Student: The target is an OmpA-like domain-containing protein from Rhodocyclales.

Target sequence: MLIGAITLLAACASAPPPQAGVTLAVAQIDRGVMVWLPDNILFEFGKADIDEREAAPYLDRIAQLLKDKTNRPVVLEGHSDSVGNDAVNLALSEKRAQNVRNALLARGLPADRLTARGYGKSRPLAPNDTELGRKLNRRVELIVLGETVEQLSAGEPANAFEAAFDKLRRQLELPSASGQK

Starting binder sequence: DDKVKLIEKKDIDYKGKKLDVYLYELSDGYLRQLFVDAENEELIFFNQAKKPKNKKERDKFVEEFRELKEKLSR

Predicted structure:
């Protein structure tokens, strides 16, 4: 009895489209690079469930950057505003961070690179006494540990977020110095 | 809930767009600048959080923040 050859066909479209209009708000911080991801982009309203339609362009972009530009560990930190019960906010923020982690696992990132934790209201980014401050506080922070914005941005083709963000960052810094990194 | 303190807010004009710029002191003592599209209330960019070692460093960072409009004017 002859054993036939196994033929493997890959039919999956591999080239992701450019992420027009997707802008990531980032900062170089002491721990590495922090990406701010607001709750209204990532989640169904008031829930920990990922809103895949709205979130996918951001999560796809982040996953691609993390695969292509770095091997560093990544921490996902969930946050709430100060409205409501503290224990409920802590639990919600924890589930949200875990669901973002799961969404990145589904996009091919290794589990041992990703940790997730919730902080509830204990780590505000902005004051809670305005609606804008509360909006800014309702977020997941994605932190690429020990990384630099320069490394993550290097060689990004057609990445309008990175070009616009680098341009603004340099304009904020340029009048004072030579182009020292 | 009062662990974040607004130090200063200013508005700047960047390419015809009005940005609100905030300097916050975070609960762990770090300073951060946030740049917000004032019309849409969208975070555009934020600068590196820093934890000043002393009052002199803090005052220097606040002064750099106050000078941002000159650095962004066209």
């Amino acid at each position: 009895m002859l054993i036939g050859a196994i033929t493997l066909l890959a039919a999956c479209a591999s080239a992701p489209p450019p992420q027009a209009g997707v802008t990531l708000a980032v900062a170089q911080i002491d721990r590495g690079v922090m990406v701010w991801l607001p709750d209204n982009i990532l989640f169904e309203f008031g829930k920990a469930d990922i809103d895949e339609r709205e979130a996918a362009p951001y999560l796809d972009r982040i996953a691609q950057l993390l695969k292509d530009k770095t091997n560093r560990p990544v921490v996902l930190e969930g946050h709430s505003d100060s409205v409501g019960n503290d224990a409920v906010n802590l639990a919600l923020s924890e589930k949200r961070a875990q669901n973002v982690r799961n969404a990145l696992l589904a996009r091919g990132l290794p589990a041992d690179r990703l940790t997730a934790r919730g902080y509830g209201k204990s780590r505000p980014l902005a004051p809670n006494d305005t609606e804008l401050g509360r909006k800014l506080n309702r977020r997941v922070e994605l932190i690429v540990l020990g990384e630099t914005v320069e490394q993550l941005s290097a060689g990004e083709p057609a990445n309008a977020f990175e070009a616009a963000f680098d341009k603004l960052r340099r304009q904020l810094e340029l009048p004072s110095a030579s182009g020292q990194k | 809930d009062d662990k974040v303190k607004l130090i200063e807010k200013k508005d700047i004009d960047y390419k015809g767009k009005k940005l609100d710029v905030y300097l916050y002191e975070l609960s762990d003592g770090y300073l951060r600048q946030l740049f917000v599209d004032a019309e849409n209330e969208e975070l555009i960019f934020f600068n590196q959080a820093k934890k000043p070692k002393n009052k002199k460093e803090r005052d220097k960072f606040v002064e750099e923040f106050r000078e941002l409009k000159e650095k962004l004017s066209r």

Tutor: Every structure here, and every gain, loss or lack of change in binding, is computed rather than measured.

Student: Binder Leu43, on strand 4, rests against target Ala25 and Trp36. What does Leu43Tyr do?

Tutor: It is predicted to weaken binding greatly, so the starting design remains the parent, the best design so far. The mutant cannot be placed reliably on the target. Tyrosine's ring and hydroxyl may not fit where leucine does.

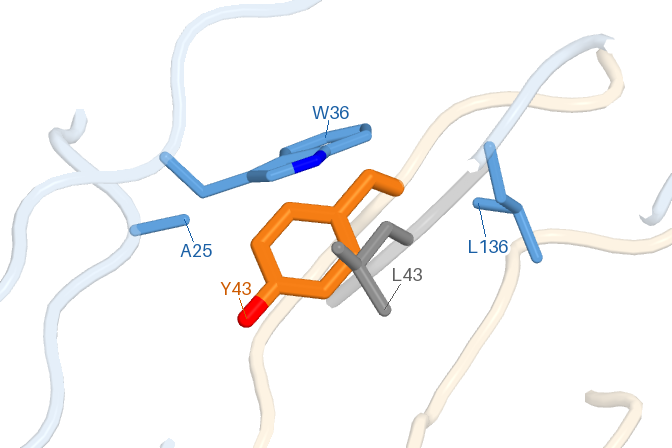
Binder Leu43Tyr near target Ala25, Trp36 and Leu136, with the old side chain gray, the new one orange and target residues blue. These views use one predicted model apiece and draw its polar contacts as dashes; the text counts only contacts that most of the models share.

Student: On strand 3, binder Leu34 touches target Leu125. What about Leu34Phe?

Tutor: Predicted affinity hardly changes, and the parent stays. Phenylalanine still meets target Leu125, while the binder shifts and its Lys3 reaches target Ser122 and Pro124. The ring seems to be accommodated without benefit.

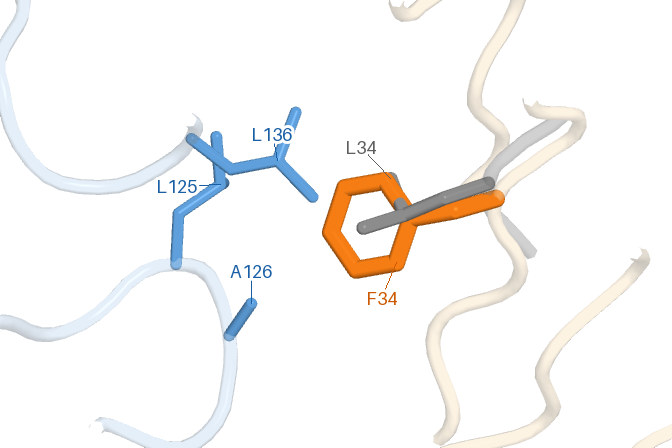
Binder Leu34Phe beside target Leu125, Ala126 and Leu136.

Student: One mutant combines Glu41Gln and Lys71Trp. Binder Glu41 touches target Leu132 and has a backbone hydrogen bond to target Lys135, while binder Lys71 grazes target Gln171 and Leu172.

Tutor: The pair is about neutral for predicted binding and is not kept. In a shifted pose, binder Gln41 retains the hydrogen bond but leaves target Leu132, and the tryptophan lies against target Gln171. A bond made through the backbone can plausibly outlast a side-chain change.

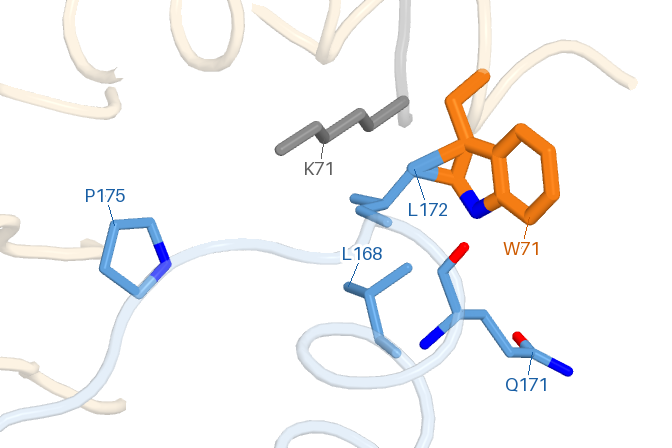
Binder Lys71Trp with target Leu168, Gln171, Leu172 and Pro175.

Student: How about Phe45Lys with Ala49Ser? Binder Phe45 lies against target Arg169 and Leu172, and binder Ala49, in a loop, has no lasting contact.

Tutor: Predicted affinity increases, and this mutant becomes the parent. The lysine still touches target Arg169 and forms a salt bridge with target Glu173, while the serine finds no steady partner. Binder Lys3 and Arg32 also gain hydrogen bonds to the target backbone. These polar contacts may help, but neither swap can be credited alone.

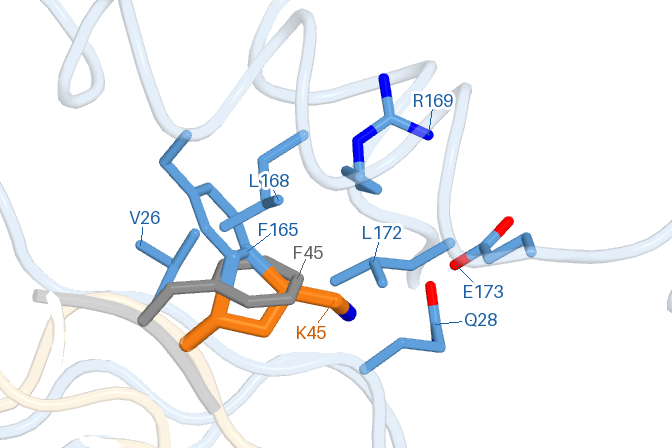
Binder Phe45Lys among target Phe165, Arg169, Leu172 and Glu173.

Student: Next door, binder Ile44 contacts target Phe165. What happens with Ile44Lys?

Tutor: Predicted affinity decreases sharply, and isoleucine stays. No dependable bound arrangement emerges. A likely reason is the cost of pulling a charged group out of water to face a hydrophobic ring.

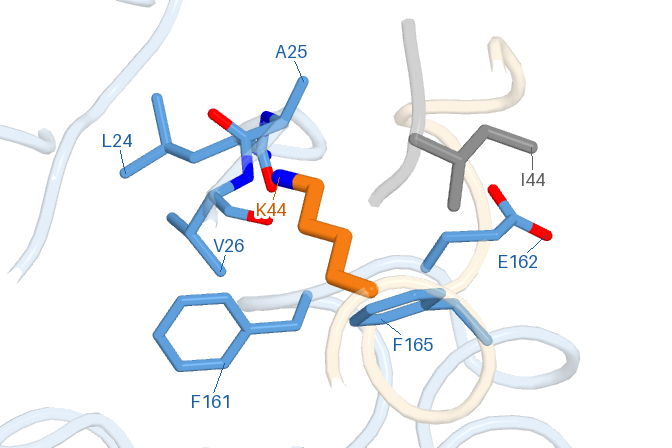
Binder Ile44Lys, overlaid on the parent's pose, near target Val26, Phe161 and Phe165.

Student: Binder Phe35, on strand 3, touches target Leu172. And Phe35Val?

Tutor: That swap is predicted to strengthen binding and joins the parent. The binder repositions, with valine against target Phe165 and binder Tyr14, Leu19 and Ile44 all reaching target Phe161. The smaller side chain probably lets the surrounding hydrophobic surface settle against these rings.

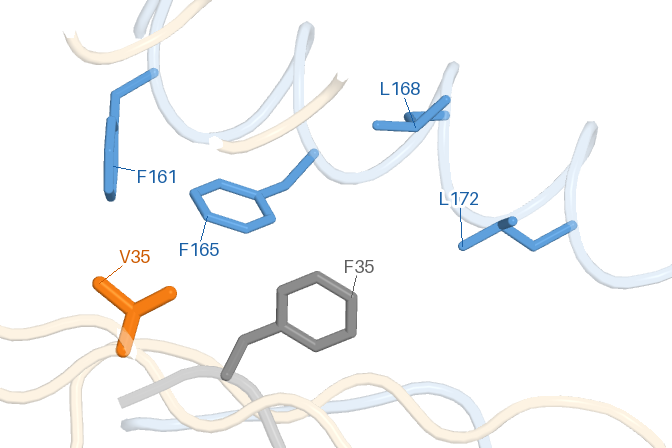
Binder Phe35Val with target Phe161, Phe165, Leu168 and Leu172.

Student: In this parent, binder Lys45 touches target Phe165 and forms a salt bridge with target Asp166. What does the reversal, Lys45Phe, do?

Tutor: Predicted binding stays about level, so lysine remains. The ring contacts target Phe165, Leu168, Arg169 and Leu172, but the pose moves and binder Tyr14 and Leu19 leave target Phe161. Gains and losses may cancel. With binder Val35 present, position 45 apparently does not need a charge.

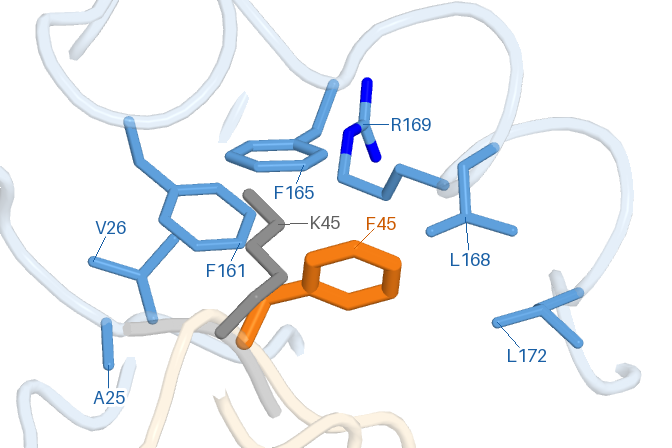
Binder Lys45Phe among target Phe161, Phe165, Leu168, Arg169 and Leu172.

Student: Suppose Leu34Phe comes with Phe46Trp. Binder Leu34 meets target Leu125, and binder Phe46 sits against target Ala27 and Met34.

Tutor: Together they are predicted to weaken binding severely, and both are dropped. There is no trustworthy pose to inspect. Since Leu34Phe alone is neutral in an earlier parent, suspicion falls on the bulky tryptophan, or on enlarging both residues at once.

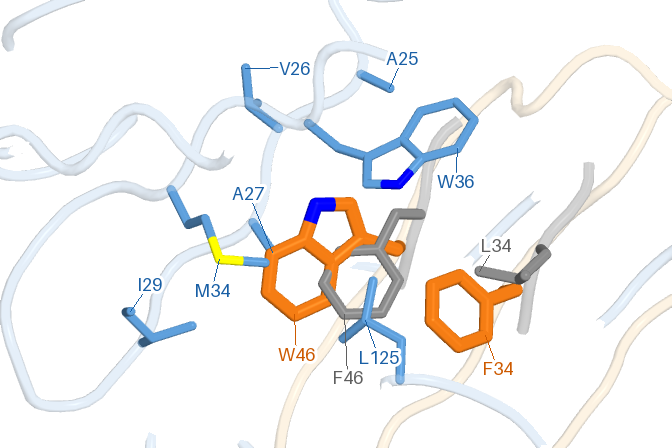
Binder Phe46Trp and Leu34Phe near target Ala27, Met34, Trp36 and Leu125.

Student: Binder Val35 rests on target Phe165. How does Val35Asn fare?

Tutor: Predicted affinity decreases, so valine is retained. Asparagine only brushes target Leu172, and the binder shifts, with its Tyr14, Leu19 and Ile44 losing target Phe161. Other contacts form, but a polar amide seems a poor match for this greasy patch. Being smaller than phenylalanine is apparently not enough.

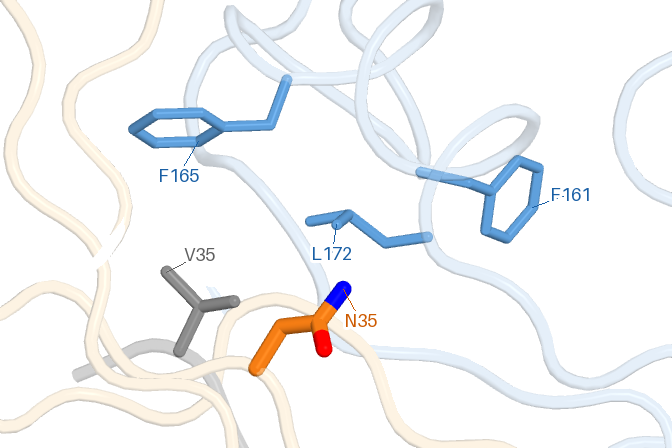
Binder Val35Asn with target Phe161, Phe165 and Leu172.

Student: What of Glu42Phe plus Glu64Gly? Binder Glu42 just reaches target Ile41, and Glu64, in the binder's helix, leans on target Leu172.

Tutor: There is no appreciable change in predicted affinity, and the parent stands. The phenylalanine meets target Trp36 and Ile41, while the glycine only skims target Gln171. New packing might offset a lost contact or a less stable helix, though both swaps could simply be neutral.

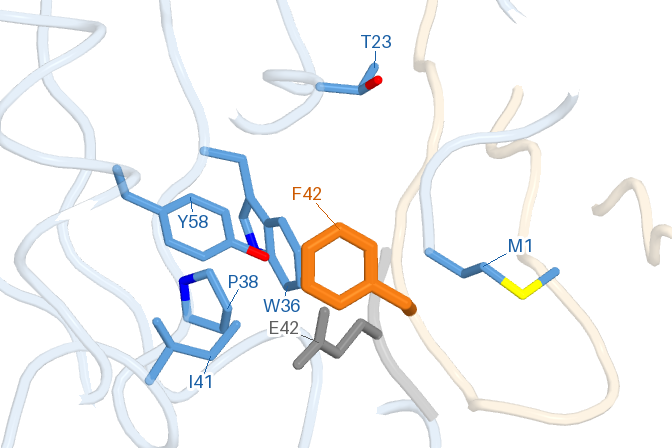
Binder Glu42Phe near target Trp36, Pro38 and Ile41.

Student: Binder Tyr24, on strand 2, covers target Ala126 and Pro127. What follows from Tyr24Leu?

Tutor: It is predicted to weaken binding, so tyrosine stays. Leucine keeps target Pro127 but loses Ala126. Aromatic rings often stack well on proline, and the broad ring probably covers this target loop better than a branched chain.

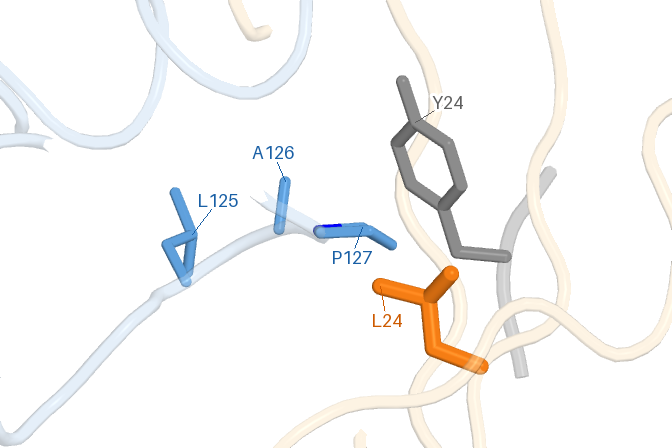
Binder Tyr24Leu beside target Leu125, Ala126 and Pro127.

Student: Take Asp2Ile with Phe61Ile. Binder Asp2 has no steady partner, and binder Phe61 lightly touches target Leu172.

Tutor: Predicted affinity increases, and both swaps pass into the parent. Binder Ile2 makes a backbone-to-backbone hydrogen bond with target Ser122 and lies against Arg123, while binder Ile61 has no lasting contact. Binder Asp1 gains a salt bridge to target Lys121, and binder Glu41 a backbone hydrogen bond to target Lys135, although binder Lys3 lets go. A better seated N-terminus is a plausible explanation, but the swaps are not separated.

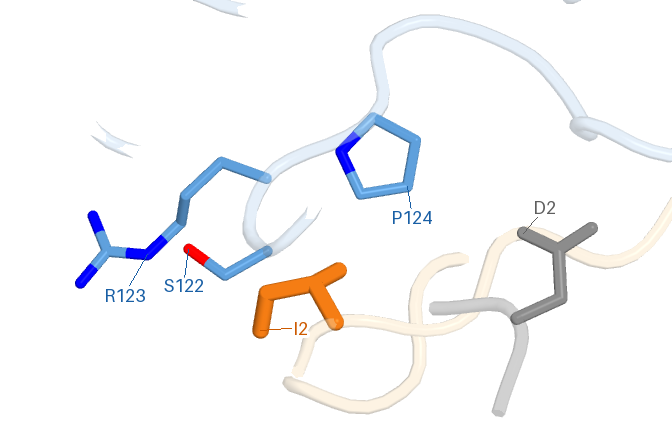
Binder Asp2Ile, with the old binder overlaid on the new pose, beside target Ser122, Arg123 and Pro124.

Student: And Asp1Asn with Lys50Gln? Binder Asp1 has that salt bridge and touches target Ser122, while binder Lys50 grazes target Asp30, Ser178 and Gly179.

Tutor: This pair is predicted to weaken binding and is set aside. Asparagine keeps target Ser122 but loses the salt bridge, and glutamine only brushes target Asp30. Binder Leu68 also leaves target Leu174. Losing the charge pair may matter, though either swap could contribute.

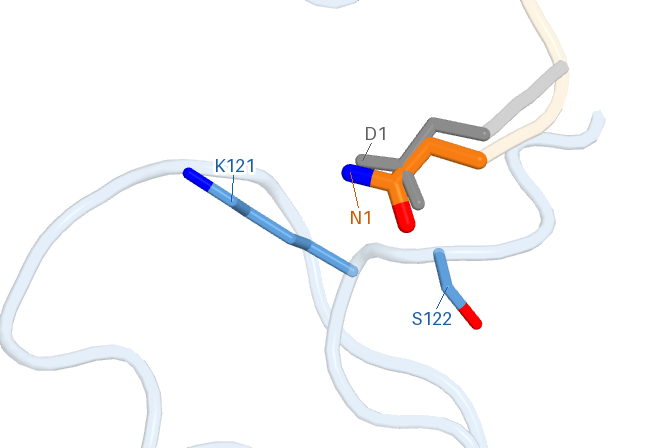
Binder Asp1Asn with target Lys121 and Ser122.

Student: Another mutant carries Lys15Gln and Tyr24Arg. Binder Lys15 sits in a loop with no stable target contact, and binder Tyr24 still covers target Ala126 and Pro127.

Tutor: A large decrease in affinity is predicted, leaving the parent unchanged. The binder's placement becomes uncertain. Arginine is the likelier cause, since it puts a flexible, charged chain where a ring meets nonpolar residues.

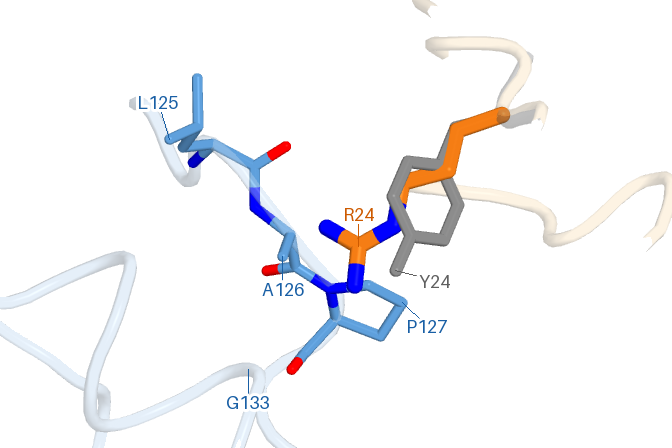
Binder Tyr24Arg, overlaid on the parent's pose, near target Leu125, Ala126, Pro127 and Gly133.

Student: What if Tyr24Arg is paired with Leu34Phe? Between them, the old residues cover target Leu125, Ala126 and Pro127.

Tutor: Predicted affinity again decreases steeply, with no reliable pose, and neither swap is kept. Arginine is common to both mutants, which adds to the case against it, although it never appears alone.

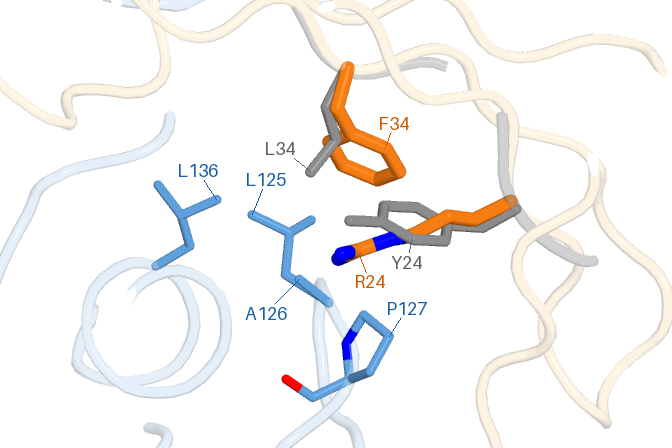
Binder Tyr24Arg and Leu34Phe, overlaid on the parent's pose, with target Leu125, Ala126, Pro127 and Leu136.

Student: How do Ile2Tyr and Val4Ile fare together? Binder Ile2 holds target Ser122 and Arg123, and binder Val4, on strand 1, touches target Pro124, Ala126 and Pro127.

Tutor: They are predicted to weaken binding, so the parent stays. Binder Ile4 keeps valine's partners, but the tyrosine moves to target Pro124 without the backbone bond. As the pose shifts, binder Asp1 loses its salt bridge and binder Tyr24 loses target Ala126. Extra bulk at either position may unseat the N-terminus.

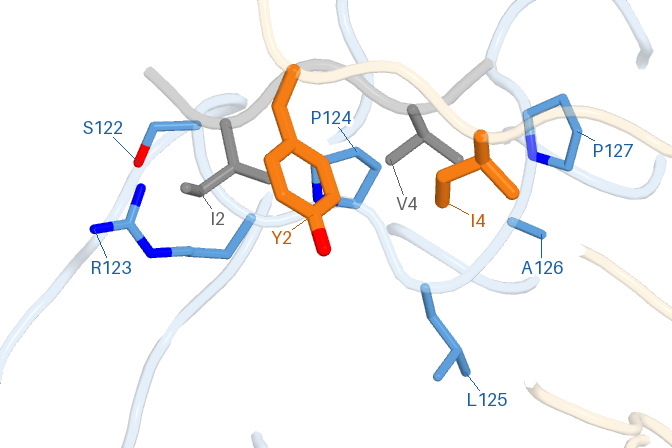
Binder Val4Ile and Ile2Tyr along the target loop from Ser122 to Pro127.

Student: Consider Asn40Leu with Ser49Thr, both in binder loops. The asparagine has a backbone hydrogen bond to target Lys135, and the serine has no regular partner.

Tutor: Predicted affinity decreases, and the swaps are left behind. Leucine preserves the hydrogen bond, and threonine makes no steady contact either. The contacts do not explain this result.

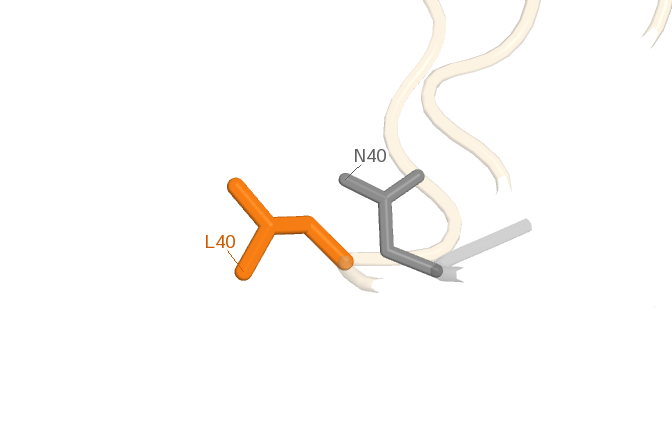
Binder Asn40Leu, with no target residue close enough to draw.

Student: Binder Glu41 touches target Leu132 and Lys135, with a backbone hydrogen bond to the latter. What does Glu41Asp do?

Tutor: It leaves predicted binding essentially unchanged, and glutamate stays. Aspartate makes the same contacts, suggesting that the acid's length matters little here.

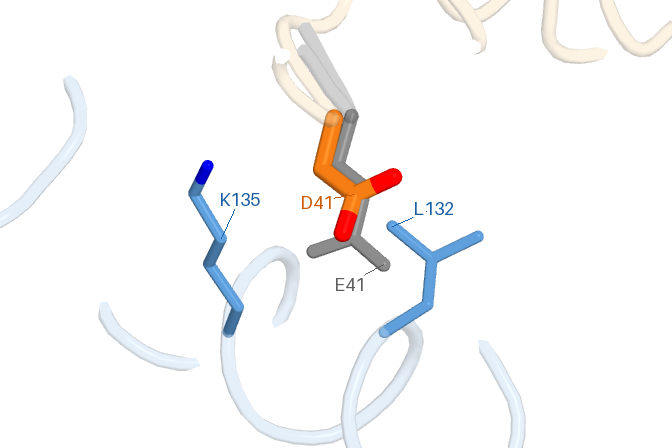
Binder Glu41Asp beside target Leu132 and Lys135.

Student: Which design is best overall?

Tutor: The parent carrying Asp2Ile, Phe35Val, Phe45Lys, Ala49Ser and Phe61Ile. It is predicted to bind far more strongly than the start, and its interface is modelled with confidence.

Final sequence: DIKVKLIEKKDIDYKGKKLDVYLYELSDGYLRQLVVDAENEELIKFNQSKKPKNKKERDKIVEEFRELKEKLSR

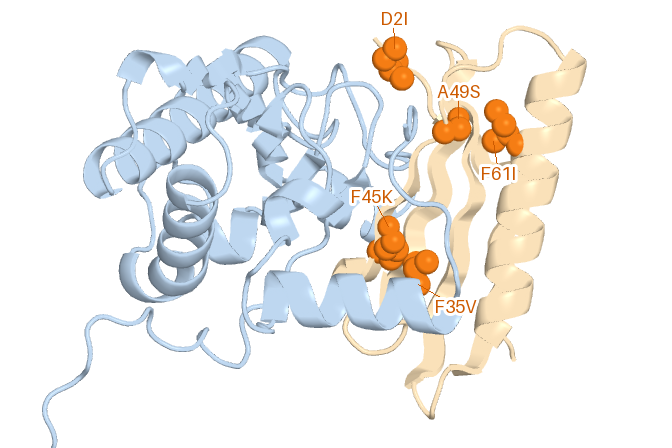
The whole final complex, with the target pale blue, the binder pale orange and side chains that differ from the start as orange spheres.

Student: So what does this target want from a binder?

Tutor: The predictions favor a close fit along the target loop from Lys121 to Pro127. On the binder, that means an acid at position 1, backbone pairing at 2 as isoleucine provides, a compact valine at 4, an aromatic ring at 24 and a hydrophobic residue at 34, with Arg32 hydrogen bonding to the loop's backbone.

They also favor binder Leu43 against target Ala25 and Trp36, and binder Phe46 against target Ala27 and Met34. Toward the target helix around Phe165, they prefer a small nonpolar residue at binder position 35, the only gain traced to a single swap, and isoleucine over lysine at 44. Binder positions 41 and 45 are more tolerant.

The predictions argue against positive charge at binder positions 24 and 44, a polar amide at 35, and extra bulk at 43, at 46 or near the N-terminus. Those warnings are firmest at 35, 43 and 44, where the swaps appear alone.